Side chain changes in a minibinder against a YgjP-like metallopeptidase domain

The surface this binder covered had two parts: the target's N-terminal strand with a nearby loop and helix, and a strand further along the chain with the helix beside it. The target was a YgjP-like metallopeptidase domain-containing protein from Bacteroidia, possibly just one domain of it, and the binder had 68 residues. All structures and binding outcomes here were computed, and none was measured.

Target sequence: MAKDSFLMHISGIGPVLFKANHRYKRLSIKLKPFEYVTVMFPPGYSSKKVMAFVEEKKAWITHNLKKIEHIEQRKTVFDENSTFRTHSFQLKVEKGAGSDIKMTLAKGVLNVVYPAHLPVTDLFVQNTIRKGIEEAMRLEAKIVLPKKVKDFASRYHFSYNKVFIKNLKSRWGSCSAVNNINLNLQLMRLPEHLIDYVVLHELCHTKEKNHGPGFWTLLNKVTGGKAKLLAAEMKQYRTTIY

Starting binder: MIMKKEKLKDPETGEEYVLWTFSPENKKLSPSTIKFLKELAKLVKEEGLKVVMLGPVQKIWEEIKKNL

Here is the predicted structure of the unmutated complex.
């Protein structure tokens, strides 16, 4: 069901998204980090009633927005001064004309052009930059990671079925019972030796499904005895960009 | 937002690159939402409310205000 919505600036709050949908049974407000304050209502509701409801709830909205602000301030702000890079590209952010955000991936650069009339901190700009980085990393990972799996499998005599590139929230990779190798596109943010470690870790699962003594013996064999050291180093990295 | 992805070639160098264009959503508003905005415009005029529309709805809003 397509949403029927519009954005209005409310004094004391900022941008508020108004959404009408027949699935809503009453006036309600949604507050969520990295999303506009959203007022939801059934179609046909009086605009006078909706505006009065927002005014009535303004103190509650602004109080809770302060809590959300703390969460939002902890995340990285991507801007013209950012030094973000992956295995194969670096980010460049600049202002440009128009209302669209355009991103080009060429020659090891993800170049982001965002509308000059918006601050770089605008939610649309930041959420879009994060989505574009994910898409660029997906392309990069689909080239880089299958090659690493193939090369290591040949070198250390592993057999695997297929390689899948995913965006996982809580793990760097997995190996299915039928030896499908799943790898997180977020690996592209790691130093290459840790990318290699994760690939080798998942390949070891084609032979040792559990993390028992046999698995660690095999992983040490293919990592030059450094399996536990590399596992500890992995703890310094998160699967999401903060 | 609407994402468009294109694989392109630089006409001068022949070099391939990827372009993503991210646009704000631009959907037609339903009749009930248009009615909502018309009622709001009357409320603005009658009670002196200050309303600032953002994004694509601005054009529709200005047309509604003109036709009161």
């Amino acid at each position: 069901m397509a949403k029927d919505s519009f954005l209005m600036h409310i004094s004391g709050i900022g941008p508020v998204l108004f959404k009408a949908n027949h699935r809503y049974k009453r006036l309600s407000i949604k507050l969520k980090p990295f999303e506009y304050v959203t007022v939801m209502f059934p179609p046909g509701y009086s605009s006078k009633k909706v505006m009065a409801f927002v005014e009535e709830k303004k103190a509650w909205i602004t109080h809770n927005l302060k809590k959300i602000e703390h969460i939002e301030q902890r995340k990285t702000v991507f801007d013209e001064n950012s030094t973000f890079r992956t295995h194969s590209f670096q980010l460049k952010v600049e202002k440009g004309a128009g209302s669209d955000i355009k991103m080009t991936l060429a020659k090891g650069v993800l170049n982001v052009v965002y509308p000059a009339h918006l601050p770089v901190t605008d939610l649309f700009v930041q959420n879009t930059i994060r989505k574009g980085i994910e898409e660029a990393m997906r392309l990069e990972a689909k080239i880089v990671l299958p090659k690493k799996v193939k090369d290591f499998a040949s070198r250390y005599h592993f057999s695997y079925n297929k390689v899948f590139i995913k965006n996982l929230k809580s793990r760097w990779g997995s190996c299915s019972a039928v030896n499908n190798i799943n790898l997180n596109l977020q690996l592209m943010r790691l130093p290459e030796h840790l990318i290699d470690y994760v690939v080798l870790h998942e390949l070891c699962h084609t032979k040792e499904k559990n993390h028992g003594p046999g698995f660690w013996t095999l992983l040490n064999k293919v990592t030059g005895g450094k399996a536990k050291l590399l596992a500890a180093e992995m703890k310094q990295y998160r699967t999401t960009i903060y | 937002m609407i994402m468009k992805k294109e694989k392109l070639k630089d006409p001068e160098t022949g070099e391939e690159y990827v372009l993503w264009t991210f646009s704000p959503e631009n959907k037609k508003l339903s009749p009930s939402t248009i009615k909502f905005l018309k009622e709001l415009a009357k409320l603005v005029k009658e009670e002196g409310l200050k309303v600032v529309m953002l994004g694509p709805v601005q054009k529709i809003w200005e047309e509604i205000k003109k036709n009161l």

Each variant was compared with the parent sequence, meaning the best design up to that point. Changes always refer to binder residues.

W20Q+T33Y+F36N ranked far lower than the parent sequence. On the binder's second strand, W20 had packed against target M103, L105 and L110. In the first helix, T33 had hydrogen bonded to target D4, and F36 had nestled among target F6, F41 and V50. The variant could not be placed reliably on the target, perhaps because both hydrophobic patches lost an aromatic ring at once.

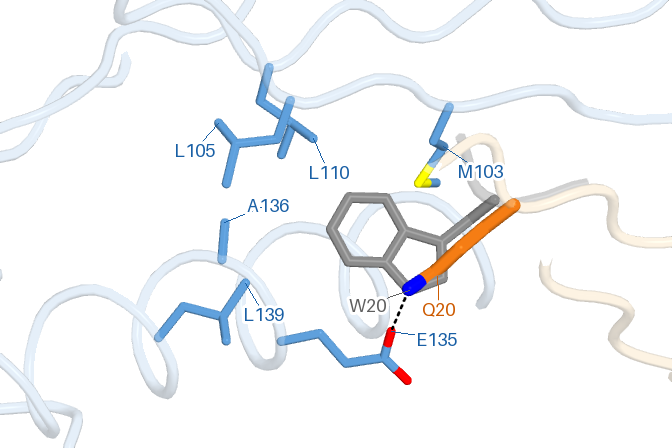
W20Q near target M103, L105 and L110, with the old side chain gray, the new one orange and target residues blue. Here and below, any dashes link polar atoms that lie close in one sampled model; a bond that most other predictions lack is treated as absent in the text.

L19V+F36N+L40M was expected to be a weaker binder. The strand residue V19 still touched target T104, and M40 in the helix reached target F6, F18 and V50. N36, however, made only a backbone hydrogen bond to target S47. The methionine's added packing may not have made up for the missing ring.

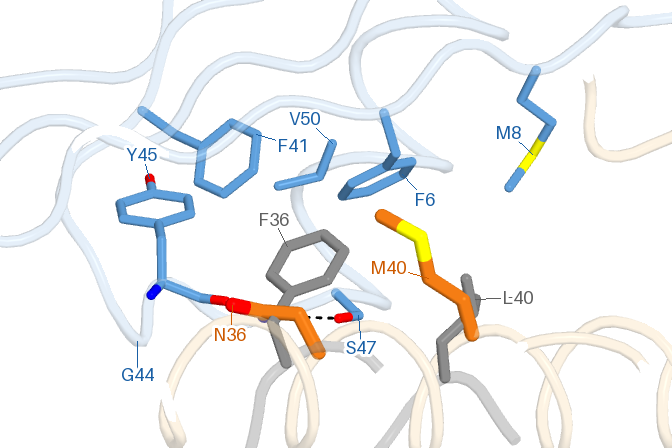
F36N and L40M with target F6, F41, S47 and V50.

By the model, E15L+Y17D+F36Y was less likely to bind. Y36 kept the phenylalanine's contacts, but on the second strand L15 gave up the salt bridge to target K107, and D17 no longer reached target T104. Those losses could explain the drop, although a cost from the tyrosine hydroxyl could not be excluded.

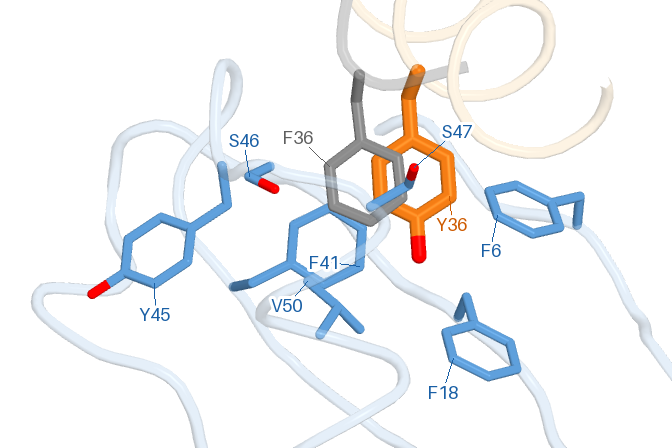
F36Y with target F6, F41 and V50.

L43F ranked about level with the parent sequence and was not kept. Both side chains lay against target K48 from the binder's first helix, so the larger ring apparently added little.

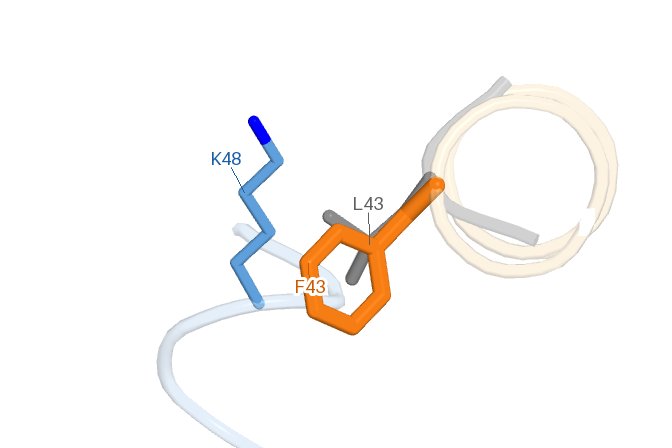
L43F beside target K48.

P24W+L29Y+L43F was expected to be a stronger binder, and it became the parent sequence. The loop proline had touched only target F124, whereas W24 also reached target L7 and S99 and hydrogen bonded to the S99 backbone. Y29, also in a loop, only grazed the target, and L43F had been neutral alone. That made the broad tryptophan ring the likeliest contributor, though it was never tested separately.

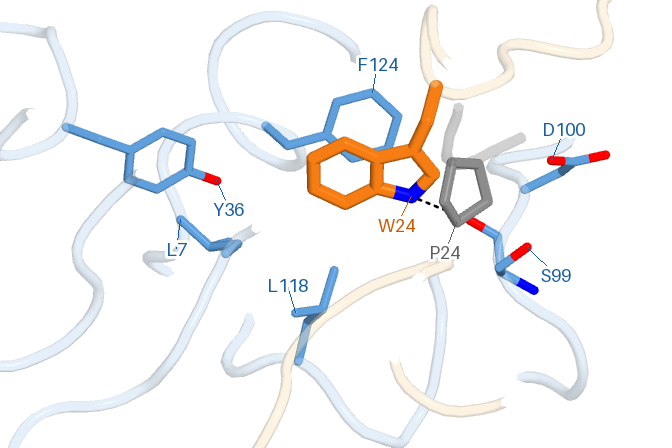
P24W with target L7, S99 and F124.

V18L left the ranking essentially unchanged and was set aside. This strand position kept its backbone hydrogen bond to target L105, while its side chain moved from target L139 to L105, seemingly an even trade of hydrophobic contacts.

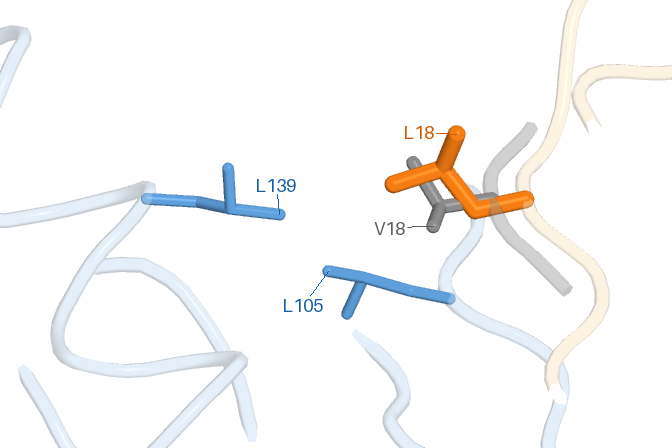
V18L with target L105 and L139.

M3K+E15L+L40Q ranked lower. K3, on the first strand, lost the methionine's contact with target E135, and L15 could not form a salt bridge with target K107. Q40 retained the backbone hydrogen bond to target S47 but lost the packing on target M8 and M51, neighbours that probably suit a nonpolar side chain better.

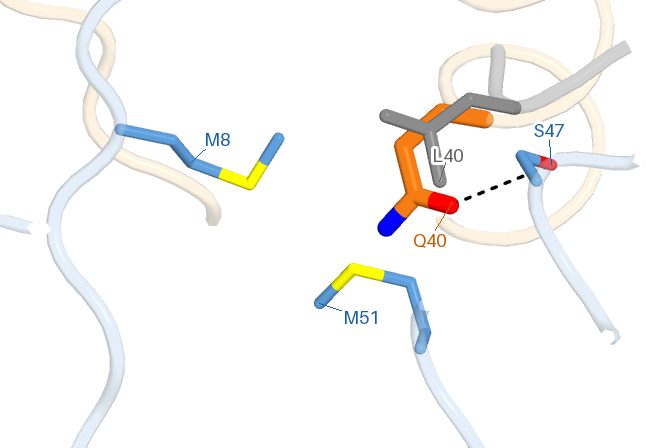
L40Q with target M8, S47 and M51.

M3L was more likely to bind, by the model, and was carried forward. The leucine touched target L139 as well as E135, and the binder shifted on the target. Binder M1 now lay against target M103, and binder D10 formed a salt bridge with target K107. The gain may have come from this new seating as much as from the leucine's own hydrophobic contact.

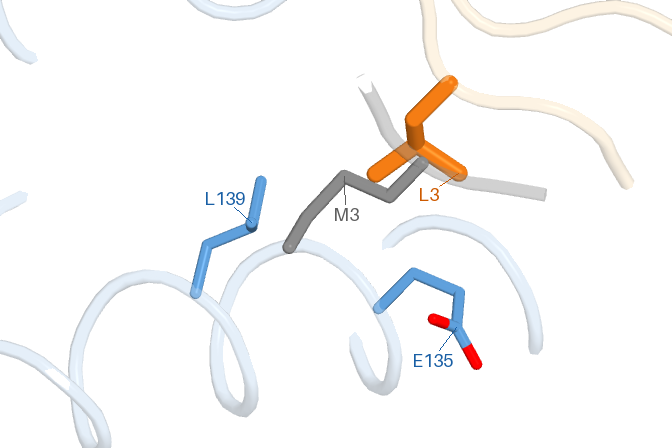
M3L with target E135 and L139, the old binder laid onto the new pose.

The model made S30I+F36H+V52K much less likely to bind. S30, in a loop, had hydrogen bonded to target D4, F36 had filled the patch around target F6, and V52 on the third strand had lain against target H9. No dependable pose emerged. Losing a hydroxyl while making two nonpolar contact residues polar offered several possible causes.

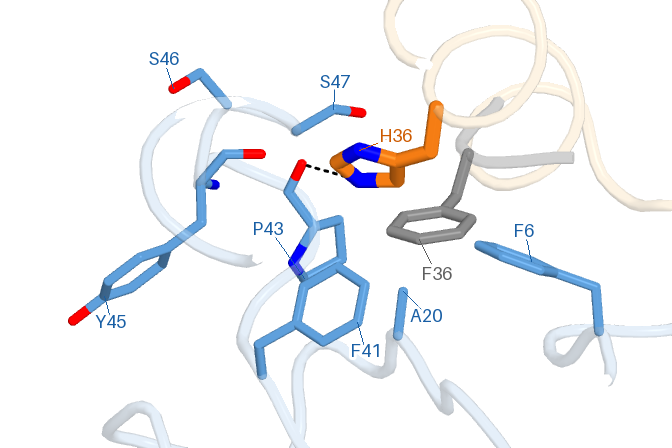
F36H with target F6, F41 and S47.

P56E was expected to be a much weaker binder. Neither side chain made a lasting target contact from this spot at the start of the second helix, so direct contacts did not explain the result. The pose shifted, and binder L3 left target E135 and L139. The proline's rigidity may have helped hold the binder in shape.

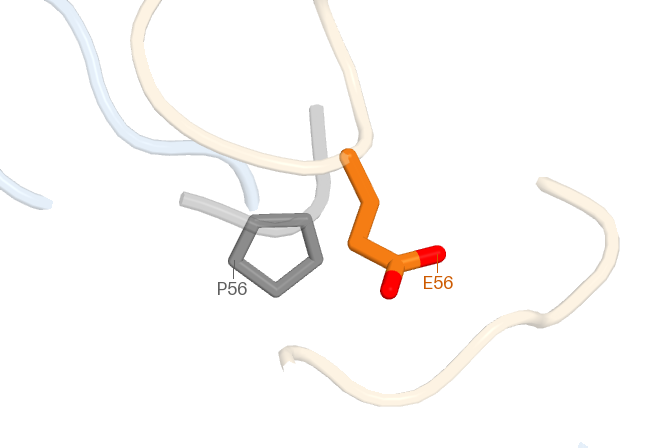
P56E, the old binder laid onto the new pose, with no target residue close enough to draw.

K27S ranked below the parent sequence. The loop lysine had hydrogen bonded to the backbone of target S5, and the serine, presumably too short, made no lasting contact. The binder again moved and lost its L3 contacts.

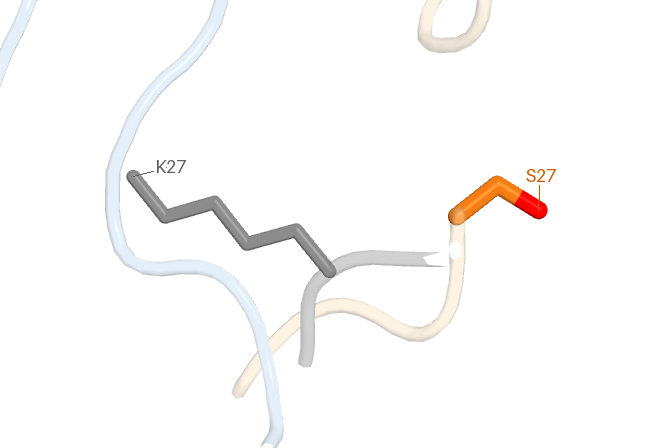
K27S, the old binder laid onto the new pose, with no target residue near enough to show.

With L54A+G55K+Q58R, the ranking fell a long way. In the loop after the third strand, A54 kept its backbone bond and packing with target L7 but lost the leucine's reach to target H9, P15 and F124. K55 met target S99 and H117, while R58 in the second helix lost touch with target D100. The pose also shifted. Removing the leucine's bulk was a plausible cause, but it was not isolated.

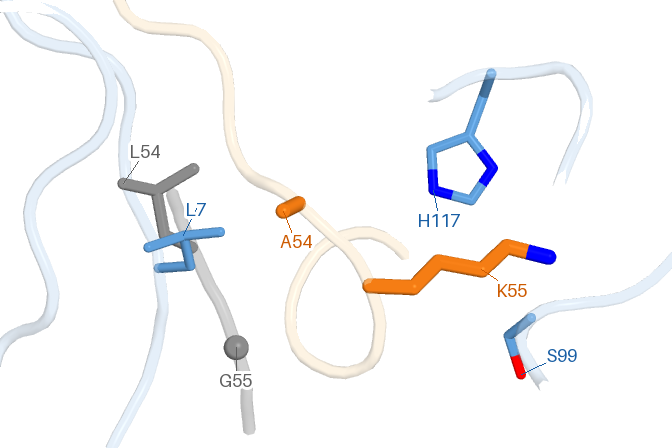
L54A and G55K with target L7, S99 and H117, the old binder laid onto the new pose.

S30R was predicted to bind more weakly. The arginine lay along target A2, K3 and D4 and bonded to K3 through its backbone, but the serine's hydrogen bonds to D4 disappeared and the binder shifted. A small hydroxyl seemed to suit this aspartate better than a long side chain of opposite charge.

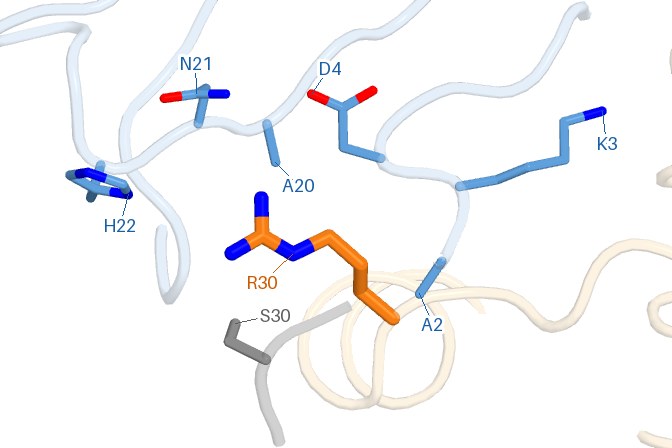
S30R with target A2, K3 and D4, the old binder laid onto the new pose.

K28V+S32D+M53P ranked higher and became the parent sequence. V28 in the loop remained marginal to the interface, while D32 in the first helix settled against target P43. On the third strand, P53 kept the contact with target M8 but lost F6. Nearby, binder K50 gained a backbone hydrogen bond with target S11, and binder V51 reached target I10. Longer strand pairing may have helped, though no single change could be credited.

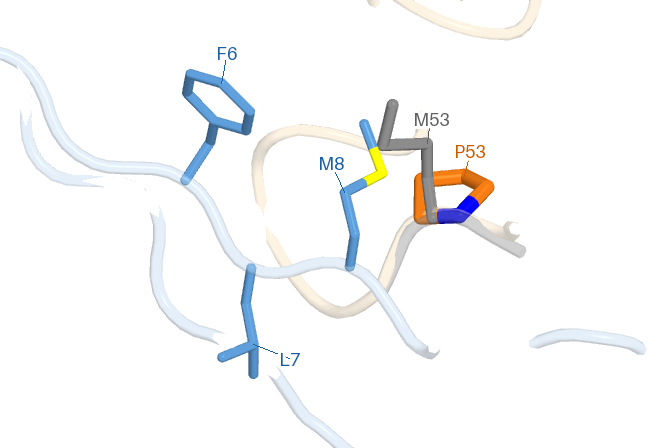
M53P with target F6, L7 and M8.

L3K+F36N+V57A was far less likely to bind, by the model. K3 formed a salt bridge with target E135 and still touched L139. But N36 again kept only a backbone bond to target S47, and A57 in the second helix scarcely reached target F6, which the valine had packed against. Uncovering F6 from two sides probably outweighed the new charge pair.

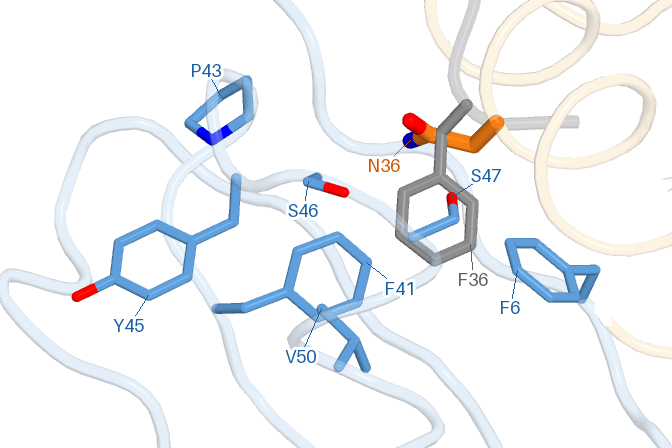
F36N with target F6, F41 and V50.

V52Y ranked much the same as the parent sequence and was not kept. The tyrosine preserved the backbone bond and packing with target H9, and added packing and a hydrogen bond with target H117. Why these brought no gain was unclear.

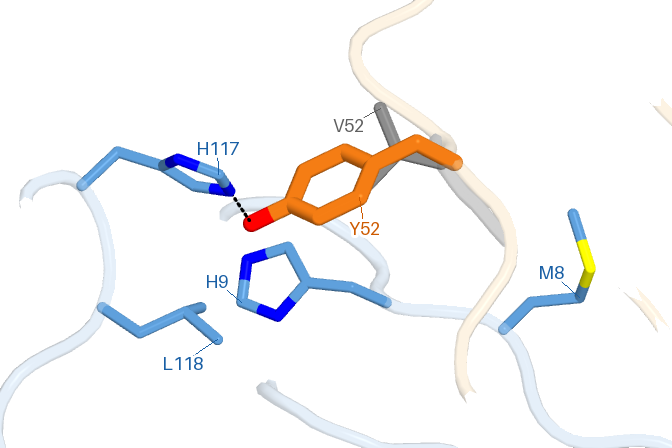
V52Y with target H9 and H117.

The best design carried M3L+P24W+K28V+L29Y+S32D+L43F+M53P and ranked far above the start, with a confidently predicted interface.

Final binder: MILKKEKLKDPETGEEYVLWTFSWENKVYSPDTIKFLKELAKFVKEEGLKVVPLGPVQKIWEEIKKNL

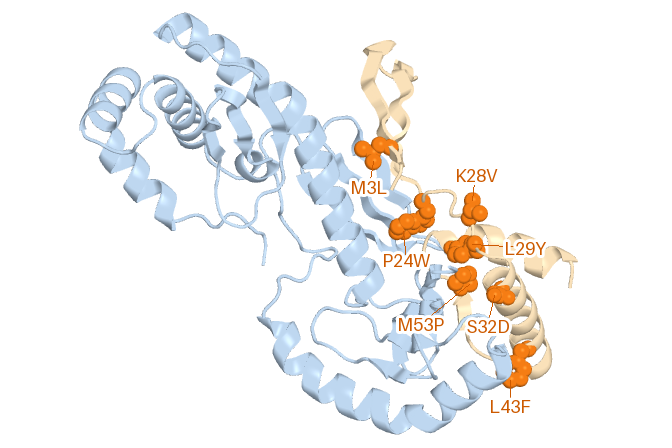
The whole final complex, with the target pale blue, the binder pale orange and side chains that differ from the start as orange spheres.

Overall, the predictions favored a binder that paired backbones with both target strands and covered the adjacent hydrophobic patches. Binder K50, V52 and L54 paired with target S11, H9 and L7. Binder W20 and F22 paired with target L105 and M103 and packed their rings there, in the places V18 and W20 had held at the start. Around target F6 and M51, the preferred side chains were nonpolar: F36, L40 and V57. Every variant replacing F36 ranked lower, although each also carried other changes.

Single changes supported leucine at binder position 3, serine at 30, lysine at 27 and proline at 56. Support for the bulky W24 and L54 near target F124, and for an acidic partner for target K107, was less direct. The predictions argued against shrinking the hydrophobic anchors or making them polar, and against breaking the hydrogen bonds to target D4 and S5. Extra bulk alone at binder positions 18, 43 or 52 brought no predicted benefit.